# A minibinder against a Pseudomonas DUF5064 protein

The binder covers a broad surface of its target, a DUF5064 domain-containing protein from Pseudomonas. Strands and a neighbouring helix present aromatic and aliphatic side chains, with charged residues at the margins and the C-terminal tail to one side.

Target sequence: MYADIKAKLGVPVEVLEPEIVEEAVPPVSKYAEGHLHRANKVASEGRPVYVVDMYYEIRQDPVEGPMLSVRIVGNCNNKDFEEKFELHRDTAYNFGSVATRAAAKHGIPINNGLIMRNHKEYDLMFADIRKKLELRSGDAVDLAHLDKDGL

Starting binder, 90 residues: MSIEETFEKLKKDVKEIKKEYRKDVKELKKKKGKNPTREEVRDKFEKLVDKIIEALEKYFGGLDPIVFPFLIILFLFPDPFPKPVQIFFQ

In silico complex, binder last:
Amino acid sequence: MYADIKAKLGVPVEVLEPEIVEEAVPPVSKYAEGHLHRANKVASEGRPVYVVDMYYEIRQDPVEGPMLSVRIVGNCNNKDFEEKFELHRDTAYNFGSVATRAAAKHGIPINNGLIMRNHKEYDLMFADIRKKLELRSGDAVDLAHLDKDGL
Amino acid sequence: MSIEETFEKLKKDVKEIKKEYRKDVKELKKKKGKNPTREEVRDKFEKLVDKIIEALEKYFGGLDPIVFPFLIILFLFPDPFPKPVQIFFQ
């Protein structure tokens, strides 16, 4: 296929490479309750090859109450990684409320069809997290948790 | 500049950004006379996130926008630069 495309266009091989990168396979994004999957299988400028799986749940801590528990596992440029952390419900709620808007502000236009379809998975995840935290409007933030949340 | 030196500079900037957030929230509590609500701190938290993203762009420009939400979550660790963040920039 690759060689056939070059021959059909009748142009130098170097000119065809960007077009033949097969429209640059977009990163994969999949969401199911409790699990966000991201993968980029084709290296490109500014994008490593990676697979990342994020698993989350709301854990009821007997002292601290609801905690967002997260496990991130994956591979980037042939290096495996795994990280685990927990966030207090106030931090998790605020992060879920602002992360997509902040990312959009810095280069993910809301109306760019190819880029914006990956936002849906994040929006679904953060909506599920906010729902599961069962927070009441007007509740005060527990400022004692800032250090524990890395703030 | 090496990748390690770049991460150290980013780490320093993120620490200062977090200090500013803590100051903003403490001032809000002092002004109100009690702990603020989540809604009342939301603007300060959004400012924190914006500044962290700006710091990432300053040192690493060309970040994949689709990856930003994962990177923001990773910066909420007690260790702001775990190995997964560094791997994305190699």

All structures and effects on binding described here are computed, not measured. Each trial modifies the template, meaning the best design so far.

## Trial 1

The predicted affinity conferred by tyrosine in place of Phe45 and valine in place of Pro69 about equals the template's, so neither is kept. Tyr45 retains the target's Asn94 and Val98 but loses Phe95. Val69 meets the target's Ala103 and Tyr122 just as proline does.

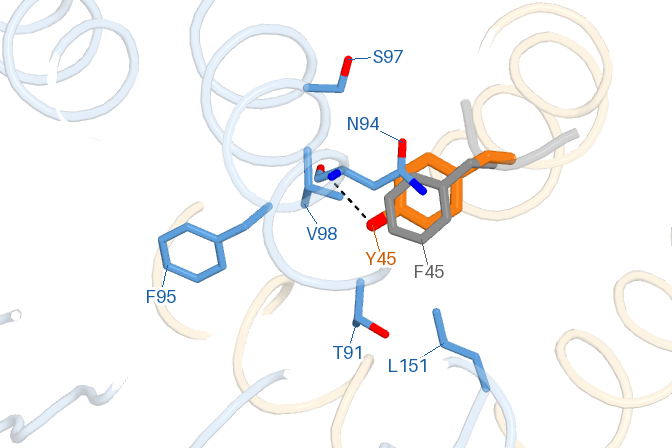
Tyrosine in place of Phe45 near target Asn94, Phe95 and Val98, with the old side chain gray, the new one orange and target residues blue. Dashes in these pictures mark polar contacts in a single prediction; only those that persist from model to model count as bonds in the text.

## Trial 2

The variant with alanine in place of Arg38 and leucine in place of Val67 is predicted to bind far better, and becomes the template. Binder Arg38 gives up its salt bridge to the target's Asp90, but alanine keeps the backbone hydrogen bond to Asp139, and neighbouring binder Glu39 gains one to target Ser137. Removing the long side chain may let the backbones settle together. Leu67, like valine, rests on target Tyr50. The two contributions cannot be separated here.

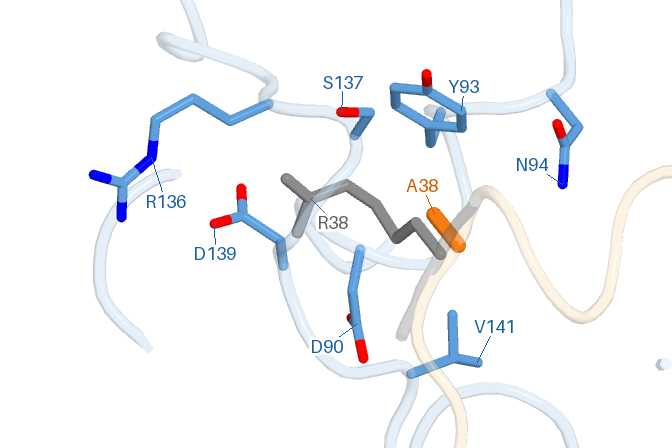
Alanine in place of binder Arg38, among target Asp90, Tyr93, Ser137 and Asp139.

## Trial 3

Tyrosine in place of Arg22 with arginine in place of Glu57 produces looser modelled binding, and the template stays. Tyr22 trades arginine's hydrogen bond and packing at the target's terminal Leu151 for contact with Leu143, Leu146 and Asp147. Arg57 hydrogen-bonds to the backbone of target His106, a residue glutamate also reaches. Either change could be responsible.

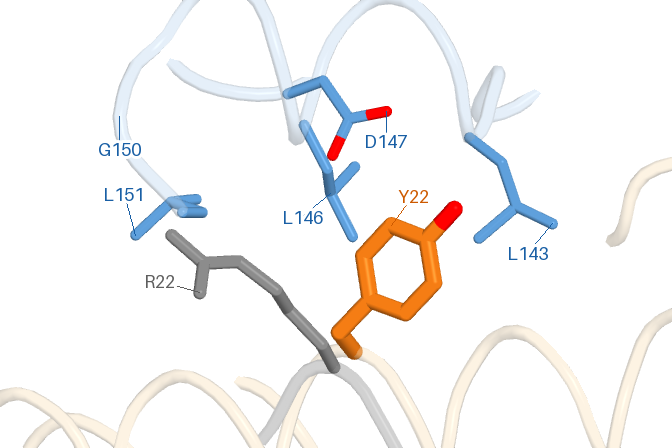
Tyrosine in place of Arg22, beside target Leu143, Leu146, Asp147 and Leu151.

## Trial 4

Leucine in place of Lys18 with glutamine in place of Asp50 seems to diminish predicted affinity sharply, and both are dropped. Leucine cannot donate lysine's hydrogen bond to the backbone of target Gly150, and neutral glutamine loses aspartate's salt bridge to target Arg101. Both new side chains merely graze the surface, so little appears to compensate.

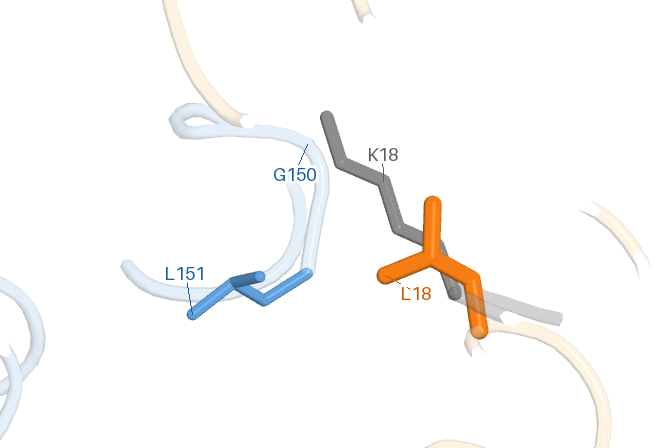
Leucine in place of Lys18, near target Gly150 and Leu151.

## Trial 5

The mutant with valine in place of Ile72 and arginine in place of Pro78 is classed as affinity-enhancing in the prediction, and becomes the template. Binder Val72 keeps the target's Val98 and adds Ala102. In the loop after the binder's third helix, Arg78 exchanges proline's packing on target Phe85 for a salt bridge to Glu83. That charge pairing plausibly helps, though the smaller valine may also fit better.

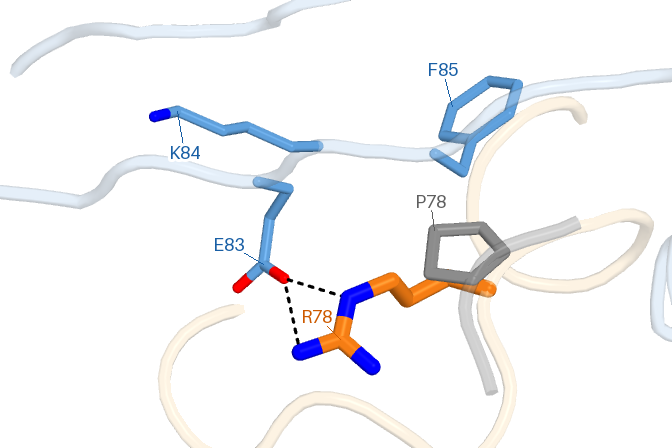
Arginine in place of Pro78, by target Glu83, Lys84 and Phe85.

## Trial 6

The computed consequence of tryptophan in place of Leu67 and asparagine in place of Leu74 is greatly weakened binding; the template stays. Trp67 keeps target Tyr50 and reaches Val52, but Asn74 has no stable contact where leucine lies against target Ile72 and Glu83. Losing that nonpolar cover may be costly, and the bulky indole may also be hard to accommodate.

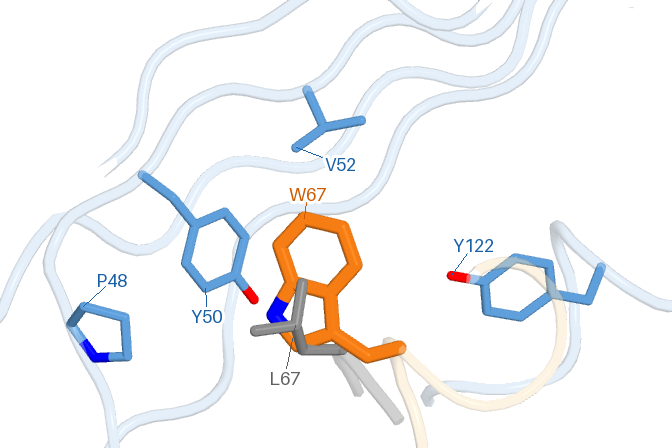
Tryptophan in place of Leu67, near target Pro48, Tyr50 and Val52.

## Trial 7

The predicted affinity conferred by methionine in place of Phe77 and alanine in place of Arg78 trails the template's by a wide margin, and neither is kept. The phenyl ring contacts the target's Phe85, Leu87, Phe95 and Leu151, whereas methionine retains only Phe85 and Leu87. Alanine abandons the salt bridge to target Glu83. Poorer hydrophobic filling and the lost charge pair probably both matter.

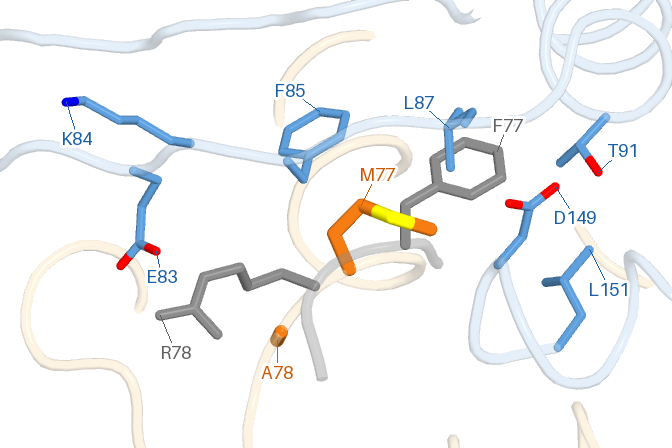
Methionine in place of Phe77 and alanine in place of Arg78, near target Glu83, Phe85, Leu87 and Leu151.

## Trial 8

The variant with valine in place of Leu67 and histidine in place of Pro84 performs worse in the model, so the template stands. His84 gains packing on target Phe81 and a hydrogen bond to Glu83, both residues that proline only brushes. Val67, however, no longer holds target Tyr50. Valine does reach it in the starting design, so leucine's extra length may simply make that contact more dependable.

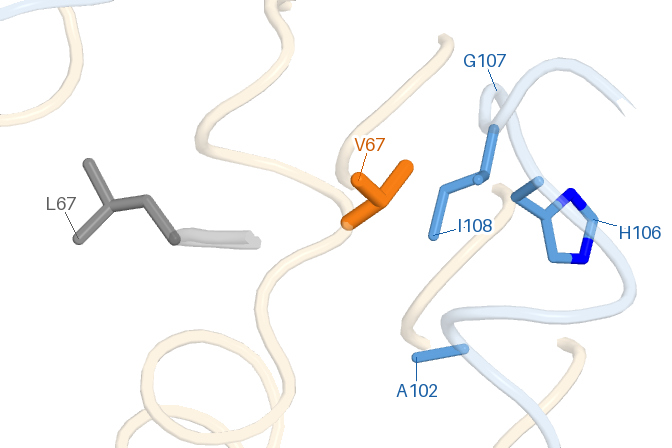
Valine in place of Leu67, with the old binder overlaid on the new pose and target Ala102, His106, Gly107 and Ile108 drawn.

## Trial 9

Leucine in place of Arg22 with glycine in place of Ala38 produces roughly equivalent predicted binding, and the template is unchanged. Leu22 loses the hydrogen bond to target Leu151 but still packs against it, unlike the earlier tyrosine, and adds Leu146. Gly38 preserves the backbone pairing with target Asp139, suggesting that this position works mainly through its main chain.

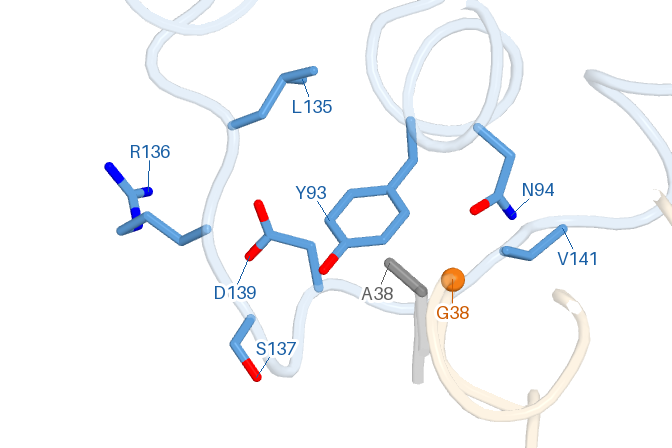
Glycine in place of Ala38, near target Tyr93, Asn94, Ser137 and Asp139.

## Trial 10

Glutamine in place of Asp50 with isoleucine in place of Phe88 seems to diminish computed affinity, and is not adopted. Gln50 lies against target His106, giving up the Arg101 salt bridge and the contact with Lys105. In the binder's last helix, Ile88 keeps target Cys76 but loses the aromatic partner Phe81. The whole binder also shifts, which makes the cause harder to localize.

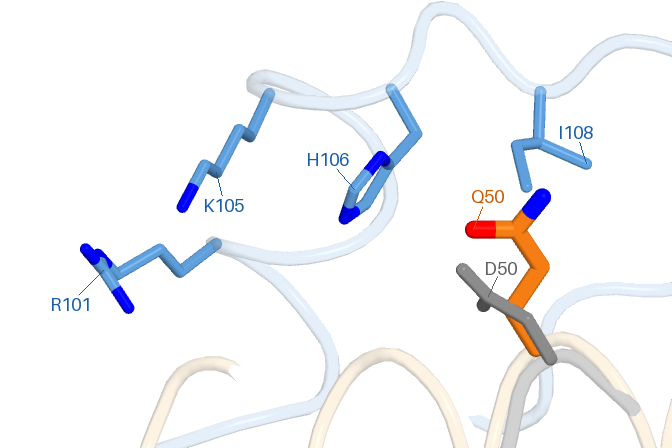
Glutamine in place of Asp50, near target Arg101, Lys105 and His106.

## Trial 11

The mutant with tyrosine in place of Arg78 and leucine in place of Ile87 is predicted to be strongly affinity-reducing, and is set aside. Tyr78 still hydrogen-bonds to target Glu83 but offers no positive charge. Binder Leu87 keeps the target's Cys76 and Lys79 while losing Phe81 and a backbone hydrogen bond to Asn77. Both the charge at 78 and the branching at 87 may matter.

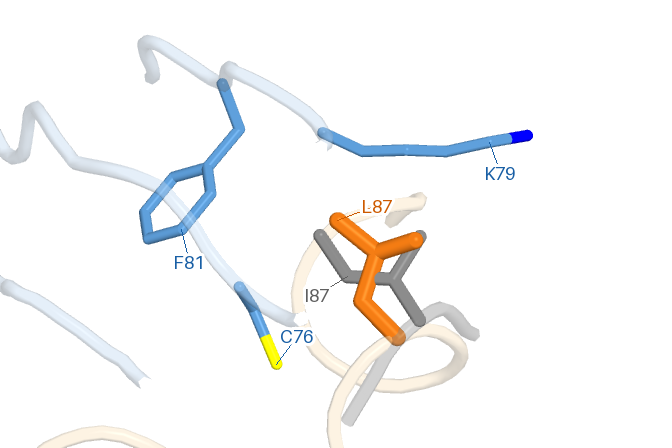
Leucine in place of Ile87, against target Cys76, Lys79 and Phe81.

## Trial 12

The modelled consequence of alanine in place of Glu57 and valine in place of Leu76 is essentially preserved binding, so the template stays. Ala57 lets go of target His106, while Val76 touches target Val98 as leucine does. The glutamate's hydrogen bond therefore looks dispensable.

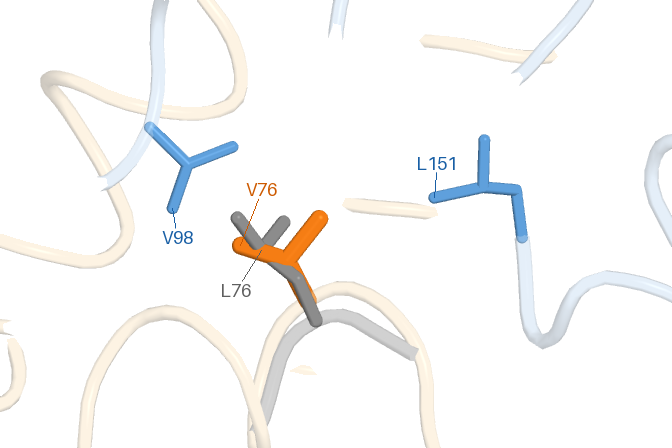
Valine in place of Leu76, with target Val98 and Leu151.

## Trial 13

The predicted affinity conferred by phenylalanine in place of Glu39 and tyrosine in place of Asp50 trails the template's, and neither is kept. Phe39 maintains the backbone hydrogen bond and packing with target Ser137. Tyr50 of the binder moves onto target His106 and forfeits the Arg101 salt bridge. Every variant lacking Asp50 fares worse, which points to its negative charge, although each carries a second replacement.

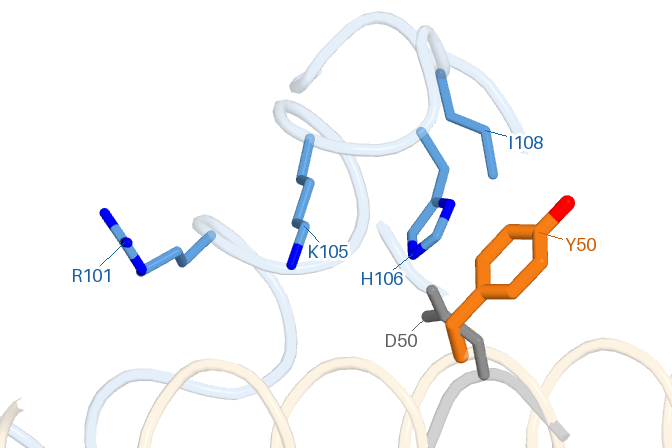
Tyrosine in place of Asp50, near target Arg101, Lys105 and His106.

## Trial 14

The variant with glutamate in place of Ile53 and valine in place of Phe70 is expected to bind less well, and the template stands. Isoleucine packs against the target's Ala102 and Lys105, whereas glutamate scarcely reaches Ala102. Phe70 spans the target's Arg38, Val52, Met54 and Ile72, and valine retains only Val52. Both replacements probably leave the interface underfilled.

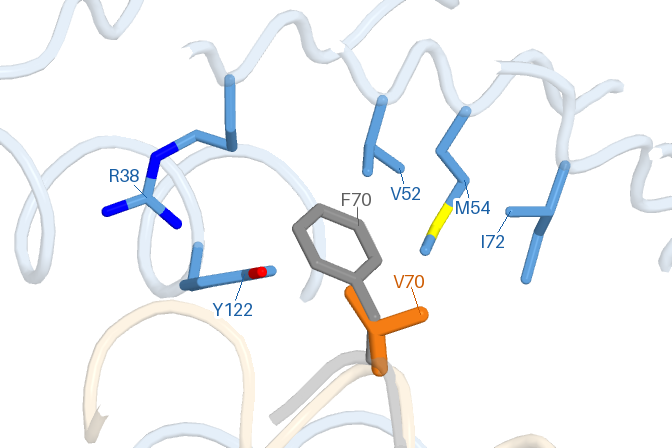
Valine in place of Phe70, facing target Arg38, Val52, Met54 and Ile72.

## Trial 15

Glutamine in place of Arg42 with threonine in place of Val49 produces tighter predicted binding, and both are kept. Binder Arg42 sits near the target's Arg130, so neutral glutamine plausibly relieves repulsion despite making little contact itself. Thr49, similar in shape to valine, keeps target Val98 and Arg101; its contacts offer no explanation for the gain.

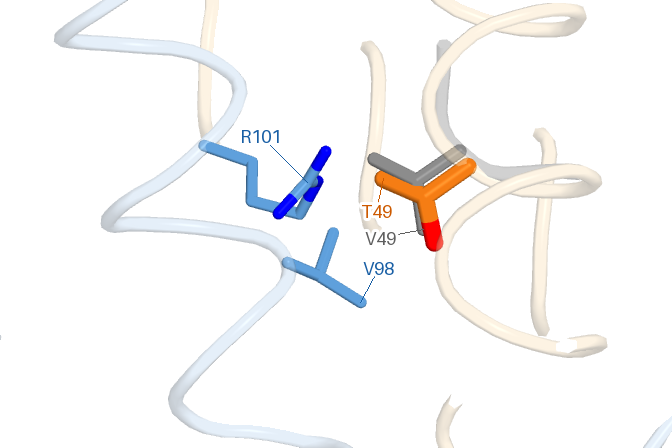
Threonine in place of Val49, beside target Val98 and Arg101.

## The resulting design

The best design is that of trial 15, carrying Ala38, Gln42, Thr49, Leu67, Val72 and Arg78. Its interface is modelled with confidence, and it is predicted to bind far better than the starting binder.

Final sequence: MSIEETFEKLKKDVKEIKKEYRKDVKELKKKKGKNPTAEEVQDKFEKLTDKIIEALEKYFGGLDPILFPFLVILFLFRDPFPKPVQIFFQ

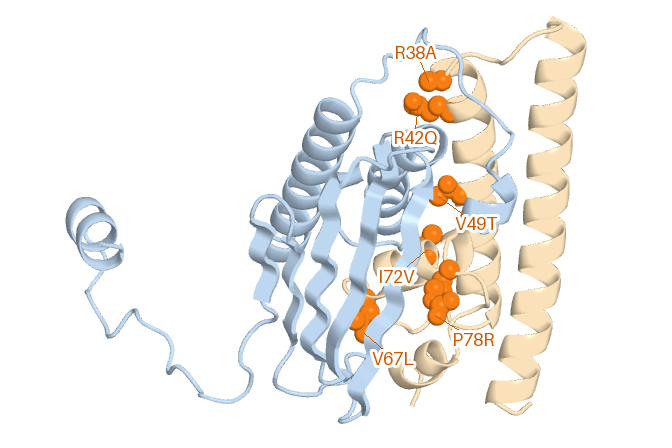
The final complex, with the target pale blue, the binder pale orange and side chains that differ from the start as orange spheres.

## What the target wants

Because the replacements come in pairs, preferences at single positions remain inferences. The predictions favor a well-filled hydrophobic centre: binder Phe70 over target Val52 and Met54, Phe77 among target Phe85, Leu87 and Phe95, Leu74 on target Ile72, and Ile53 on target Ala102. Leucine at binder position 67 suits target Tyr50, while binder Ile87 and Phe88 cover target Cys76 and Phe81.

Around this centre they favor matched polar partners: an acid at binder position 50 for target Arg101, a base at 78 for target Glu83, and a donor at 18 for the backbone of target Gly150. Binder position 38 appears best kept small, so that main chains can pair along the target's loop at Ser137 to Asp139.

They disfavor shrinking the central aromatics, putting polar residues on hydrophobic contacts, giving up the salt bridges at binder positions 50 and 78, and placing positive charge at 42, near target Arg130.